# Mutating a nanobody against ribosomal protein eS24

The target was eS24, a protein of the small ribosomal subunit, from an unclassified Candidatus Bathyarchaeota archaeon. Its site combined a hydrophobic loop and helix face with charged residues on nearby strands.

Target sequence: MELKHVTYRYNPLLERKEVYFEIDHSDVGSTPKRAEVRKLLAEHFGVEVGKVIVRKIETTTGTMVTRGEAHIYDSVEMAMFVEPDYILKRNQVITEEGEKAEEASEG

Starting nanobody, numbered sequentially: EVQLLESGGGEVQPGGSLRLSCAASGFTISRYIMSWYRQAPGKQREWVSHINPFGSTGYAESVKGRFTISRDNAKNTLYLQMSSLRAEDTAVYYCARLDIIDYGNTDVWGQGTLVTVKP

Co-folded model of the target and the binder:
């Protein structure tokens, strides 16, 4: 699977890139998992995966293209401050108990 | 209840300095991203600077190296130290709070303080 049409604006107030992207997954046929998307974006931007927060991903019915939105923060601290807990949990930045997921930073 | 009150504006010669203050009430400024904005006559309001709860700061390119944002948590007050002022810095300056913790994004604005840079 491959990132396509990656665009972003930098938000200096929130210290993050606000990213829009597409994924062509015709080679694997299935919708990408959120963790896979985080790793693709981290590699593309040359950042630690812990700074990457996937906001949403949507596959158009009948296509092998998924569209998504993500935030890439200058620091994990800022991501944890800005993003609501349910988003942090979906991105495995915090556990279900709300504690920082230490080993997620190896991305 | 939640209020921001700016002060310290006035007239200054080019190359001069001013220090703006923003007294906050009803909340603790160190828990929020606090910002300065400005609006020149006939122009859109523009971001000038911010400070986040972790002490990281940012500046618009037009003011980098000339302006310094800071805060005094004991006084619950935000500051903007302005130096090397230019005519294009003439504007009403606004203090602002961004509440983003619950995505219930409530922007609180002060009433503004006028800075005029005159020859």
């Amino acid at each position: 699977m491959e990132l396509k049409h990656v665009t972003y604006r930098y938000n200096p107030l929130l210290e993050r890139k606000e990213v829009y992207f597409e994924i062509d997954h015709s080679d694997v046929g299935s919708t990408p998992k959120r963790a896979e998307v985080r790793k693709l974006l981290a590699e593309h931007f040359g950042v630690e995966v812990g700074k990457v927060i996937v906001r949403k991903i949507e596959t158009t019915t009948g296509t092998m293209v998924t569209r998504g939105e993500a935030h890439i923060y200058d620091s994990v601290e800022m991501a944890m401050f800005v993003e609501p807990d349910y988003i942090l949990k979906r991105n495995q930045v915090i556990t279900e108990e709300g504690e920082k997921a230490e080993e997620a930073s190896e991305g | 209840e939640v209020q921001l009150l700016e002060s310290g504006g006035g007239e200054v010669q080019p190359g001069g300095s001013l220090r703006l203050s923003c007294a906050a009430s009803g909340f603790t400024i160190s828990r929020y991203i606090m910002s300065w904005y400005r609006q020149a006559p006939g122009k859109q309001r523009e971001w000038v600077s911010h400070i986040n709860p972790f002490g990281s700061t940012g500046y618009a390119e037009s003011v980098k190296g000339r302006f310094t944002i800071s805060r005094d948590n004991a006084k619950n007050t935000l500051y903007l130290q302005m130096s090397s002022l230019r005519a294009e810095d003439t504007a009403v300056y606004y203090c602002a709070r961004l509440d983003i913790i619950d995505y219930g994004n409530t922007d609180v604005w002060g009433q503004g303080t006028l800075v005029t840079v005159k020859p």

All structures and outcomes below were computed, so they are plausible predictions that no experiment has checked.

At the start, the nanobody's CDR2 residues H50, N52 and S56 hydrogen-bonded to target E15. Binder F54 lay against target E77, M78 and F81, while binder I33, P53 and I100 also met F81. Binder W47 and L98 covered the target loop from P12 to L14, and binder Y103 reached target R55, E83 and P84. Each design was compared with its parent, the best sequence up to that point.

## Design 1: F54E/I100E

F54E/I100E, in CDR2 and CDR3, ranked far lower than the parent and gave no reliable pose. Both original side chains had packed against target F81. Burying carboxylates there was probably costly, although the two mutations could not be judged separately.

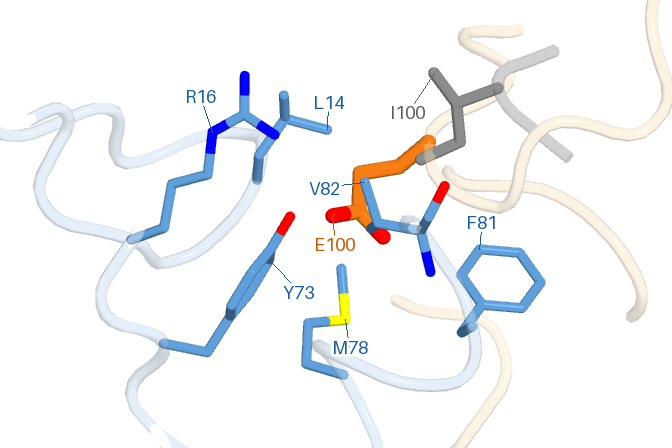
I100E laid onto the parent's pose near target M78, F81 and V82, with the old side chain gray, the new one orange and target residues blue. These views use one predicted model apiece and draw its polar contacts as dashes; the description keeps to bonds found in a majority of the models.

## Design 2: N52T

N52T was predicted to bind far worse. Asparagine had hydrogen-bonded to target E15 while resting on M78, and the mutant could not be placed confidently. The shorter, branched threonine may have been unable to reproduce that bond.

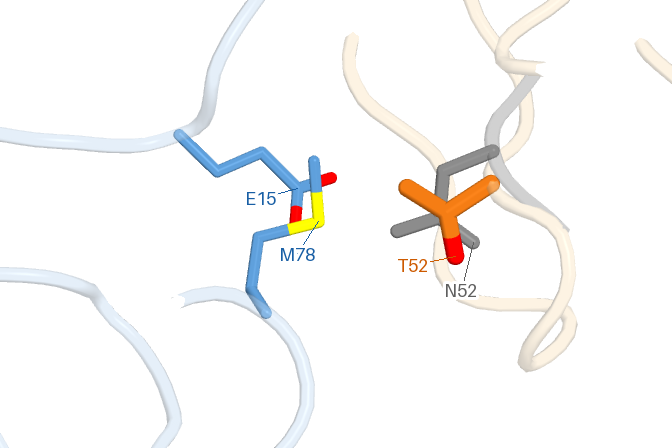
N52T beside target E15 and M78.

## Design 3: N105Y

N105Y ranked higher and became the parent. This CDR3 asparagine had made no steady target contact, whereas tyrosine packed against target L14, plausibly covering more of the hydrophobic loop.

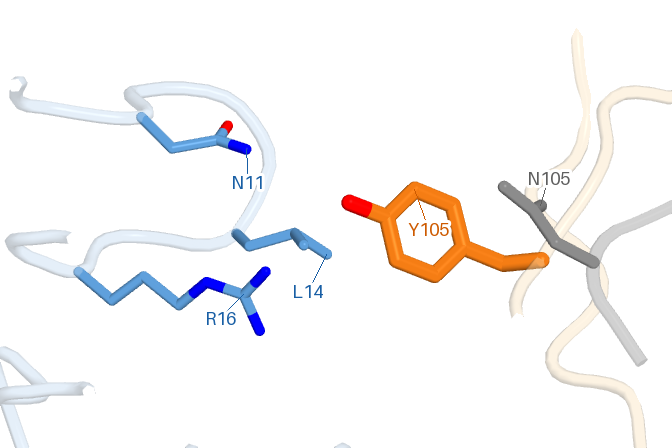
N105Y near target N11, L14 and R16.

## Design 4: N52H

N52H underperformed severely in silico, leaving no dependable pose. Histidine can donate a hydrogen bond, but its ring may have fitted poorly where asparagine had bridged target E15 and M78.

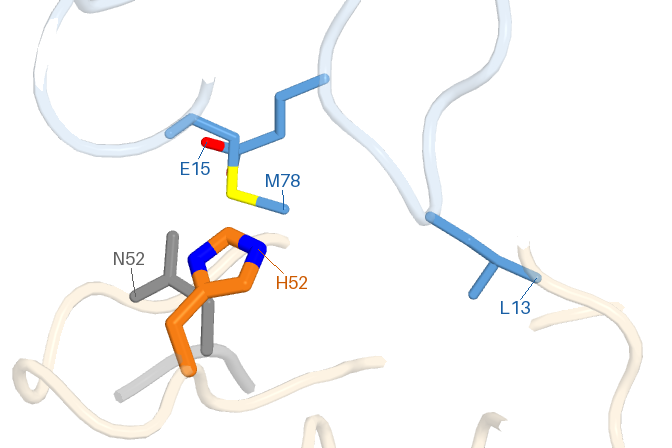
N52H with target L13, E15 and M78.

## Design 5: L98A

L98A outperformed the parent in silico and was carried forward. In the parent, this CDR3 leucine only grazed target L13 and L14, and alanine kept a light touch on L13. The binder's D102 backbone gained a hydrogen bond to target R55, while binder S56 lost its bond to target E15 and binder I100 left target F81. The smaller side chain may have let CDR3 settle differently.

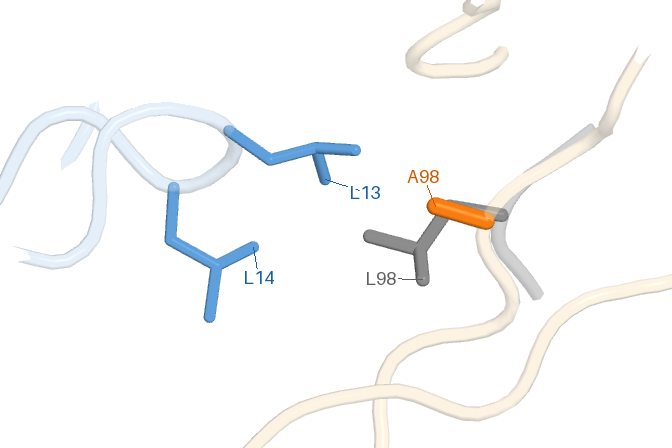
L98A next to target L13 and L14.

## Design 6: Y103Q

Y103Q ranked about level with the parent and was not kept. By now, this CDR3 tyrosine only brushed target R16 and E69. Glutamine made a backbone hydrogen bond to target R16, and binder S56 regained its bond to target E15, without net benefit.

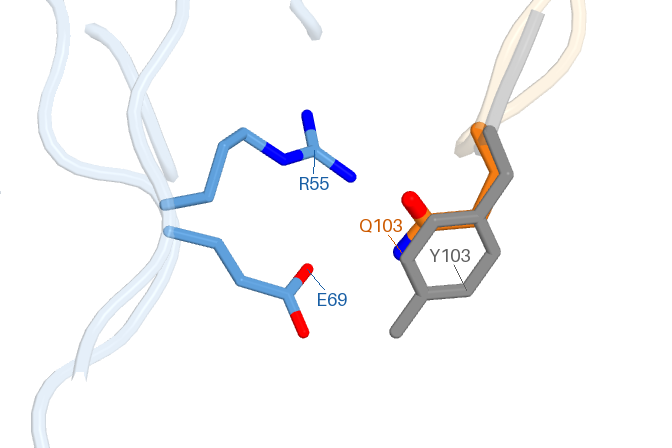
Y103Q near target R55 and E69.

## Design 7: F54Y

F54Y ranked far worse. Phenylalanine had packed against target E77, M78 and F81, and adding a hydroxyl left the pose uncertain. That surface may have had little tolerance for extra size or polarity.

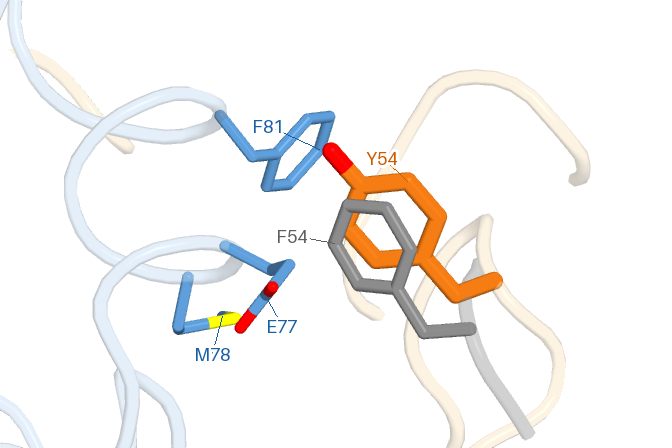
F54Y against target E77, M78 and F81.

## Design 8: D102P

With D102P, the nanobody was predicted to bind much worse. The backbone hydrogen bond to target R55 disappeared, and proline made no lasting contact. Proline lacks an amide hydrogen and restricts the backbone, either of which could have disturbed CDR3.

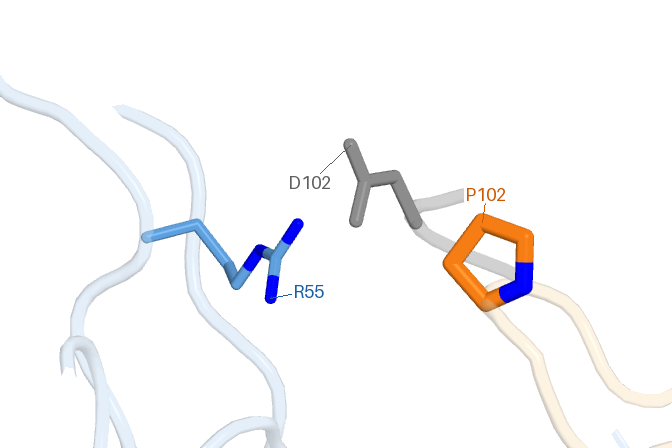
D102P beside target R55.

## Design 9: Y105A

Y105A ranked far below the parent. Tyrosine had covered target L13 and L14, whereas alanine held neither, suggesting that the ring's reach mattered. Binder D102 also lost its bond to target R55, and the return of binder I100 to target F81 did not compensate.

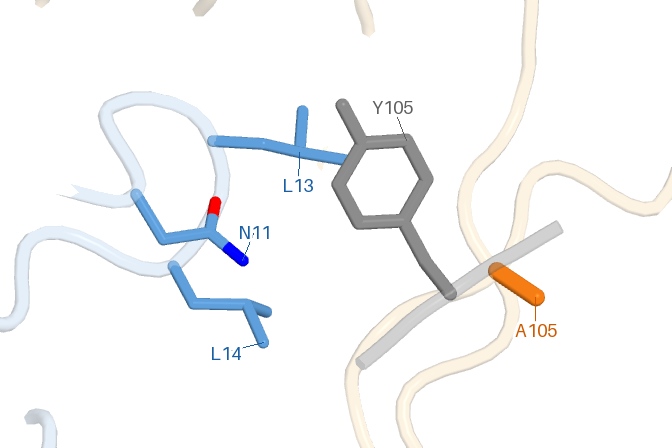
Y105A near target N11, L13 and L14.

## Design 10: F54R/D102F

F54R/D102F underperformed by a wide margin in silico, and no convincing complex emerged. In the parent, F54 had packed on the target helix and the D102 backbone had bonded to target R55. A charge at binder position 54 was a plausible cause, but neither mutation was tested alone.

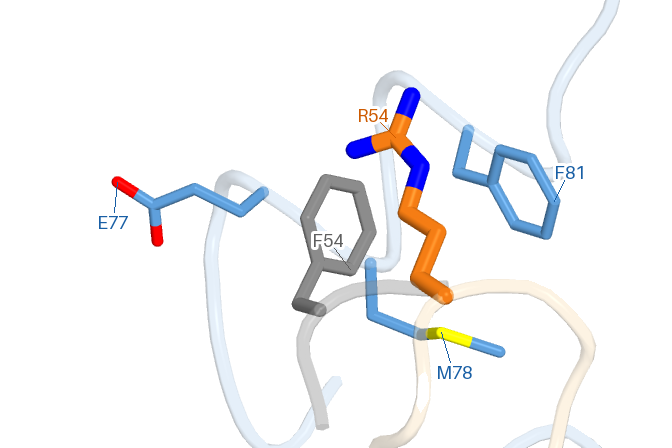
F54R with target E77, M78 and F81.

## Design 11: F54W/G104Q

F54W/G104Q ranked lower. Tryptophan still met target E77, M78 and F81, while the CDR3 glutamine skimmed target R16, as glycine had skimmed L14 and R16. Binder I33 and Y103 gained packing on target M78 and H71 respectively, but binder D102 lost its backbone bond to target R55, which may have outweighed those gains.

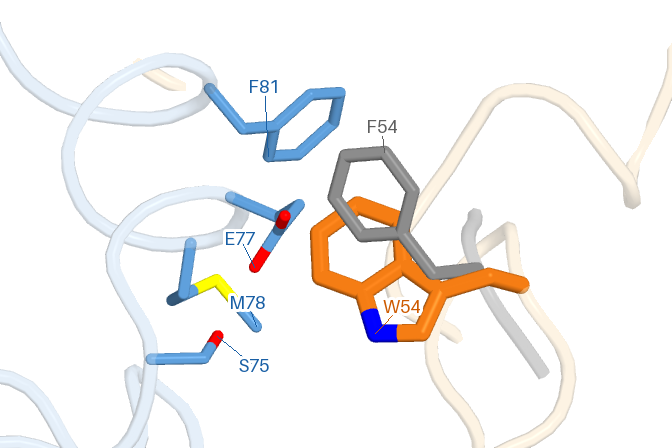
F54W near target S75, E77, M78 and F81.

## Design 12: F54W

F54W alone ranked far worse than the parent. Phenylalanine's packing on target E77, M78 and F81 gave way to an unresolved pose, suggesting that the larger indole fitted awkwardly. The contacts did not explain why the loss was milder alongside G104Q.

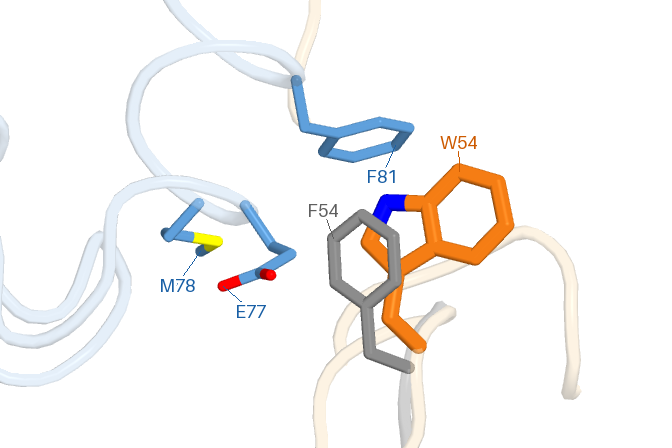
F54W against target E77, M78 and F81.

## Design 13: Y105H

Y105H was predicted to bind far worse and yielded no trustworthy pose. Histidine, smaller and more polar than tyrosine, was probably a poor cover for target L13 and L14.

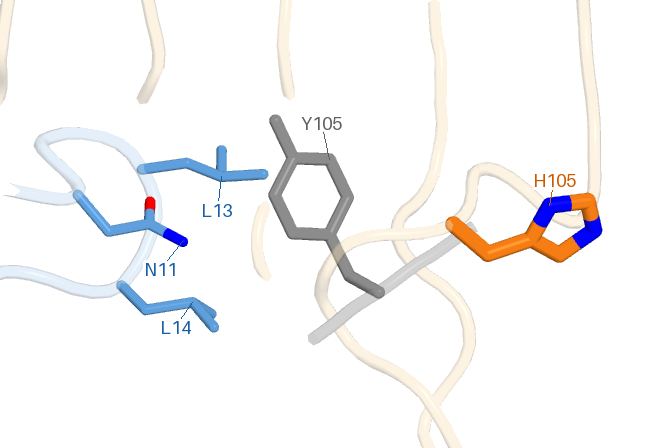
Y105H beside target N11, L13 and L14.

## Design 14: I101T/D107L

I101T/D107L ranked better and became the parent. Neither CDR3 position touched the target steadily before or after, so direct contacts did not explain the gain. An effect on loop shape was possible, but neither mutation could be credited individually.

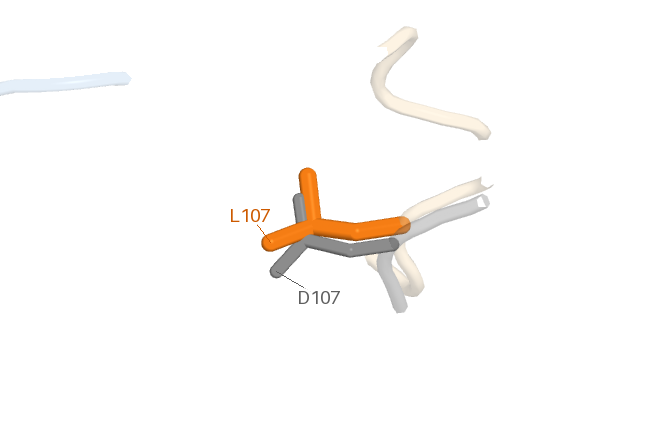
D107L, with no target residue close enough to draw.

## Design 15: D102V

D102V left the ranking essentially unchanged, and the parent was retained. Aspartate had by now added a salt bridge to target R55 and a hydrogen bond to target Y86. Valine kept only the backbone bond to R55, implying that the side-chain interactions were dispensable.

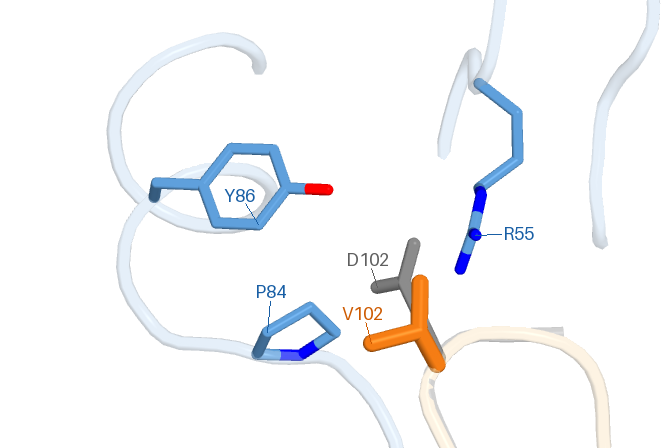
D102V near target R55, P84 and Y86.

## Design 16: N52L

N52L ranked much lower. Leucine preserved the packing on target M78 but could not hydrogen-bond to E15, and binder D102 lost its bond to target Y86. Packing alone appeared insufficient at this CDR2 position.

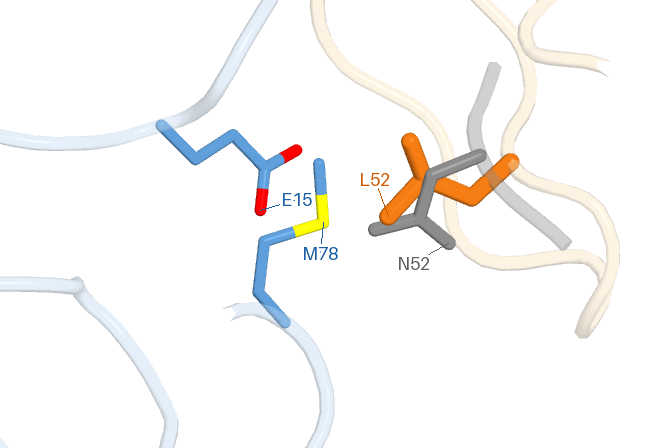
N52L with target E15 and M78.

## Design 17: D99E/T101L

D99E/T101L performed about as well as the parent in silico and was not adopted. Neither CDR3 position held a steady target contact in either form. Binder Y103 lost a backbone hydrogen bond to target R16 at no evident cost.

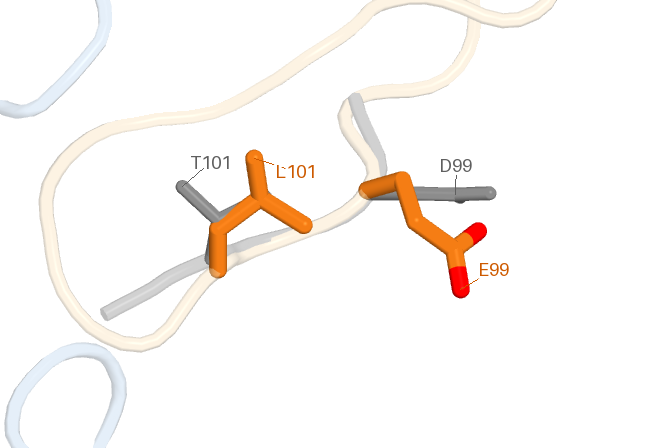
D99E/T101L, with no target residue near enough to show.

## Design 18: F54Y/Y105M

F54Y/Y105M was predicted to bind worse. Tyrosine retained the packing on target E77, M78 and F81, and methionine that on target L13 and L14. Binder S35, Y37 and W47 even gained contact with target L13, so the contacts offered no clear reason for the decline.

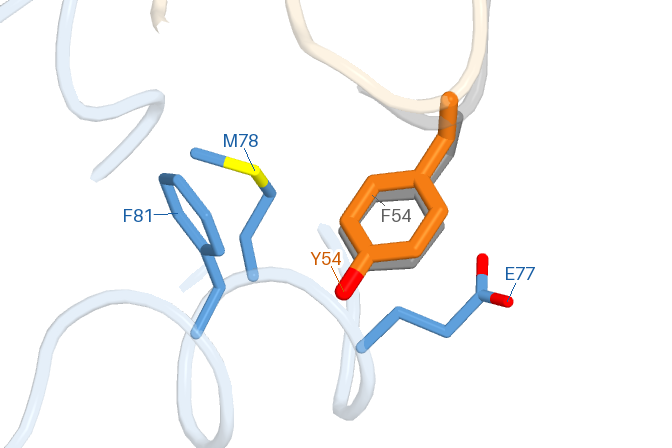
F54Y beside target E77, M78 and F81.

## The best design and what the target favors

Design 14 was the best overall. It carried L98A/I101T/N105Y/D107L and ranked far above the start, with a confidently predicted interface.

Final sequence: EVQLLESGGGEVQPGGSLRLSCAASGFTISRYIMSWYRQAPGKQREWVSHINPFGSTGYAESVKGRFTISRDNAKNTLYLQMSSLRAEDTAVYYCARADITDYGYTLVWGQGTLVTVKP

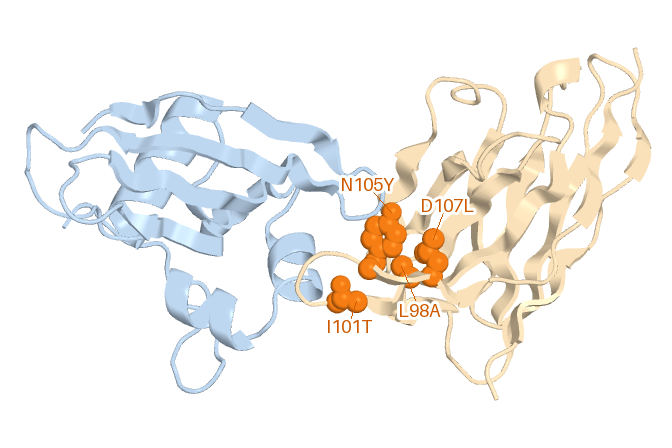
The final complex, with the target pale blue, the binder pale orange and side chains that differ from the start as orange spheres.

The predictions favored keeping CDR2 intact. Binder position 52 called for asparagine, which both bonded to target E15 and packed on M78. Position 54 called for phenylalanine against target E77, M78 and F81. Binder I33, W47, H50 and P53 surrounded this core but were never varied.

In CDR3, the predictions favored tyrosine at 105 over target L13 and L14, alanine rather than leucine at 98, and the pair T101 and L107 away from direct contact. At binder position 102, either aspartate or valine preserved the backbone bond to target R55.

They disfavored threonine, histidine or leucine at binder position 52, proline at 102, and alanine or histidine at 105. Larger rings at 54 also ranked lower, as did both double mutants that placed a charge there.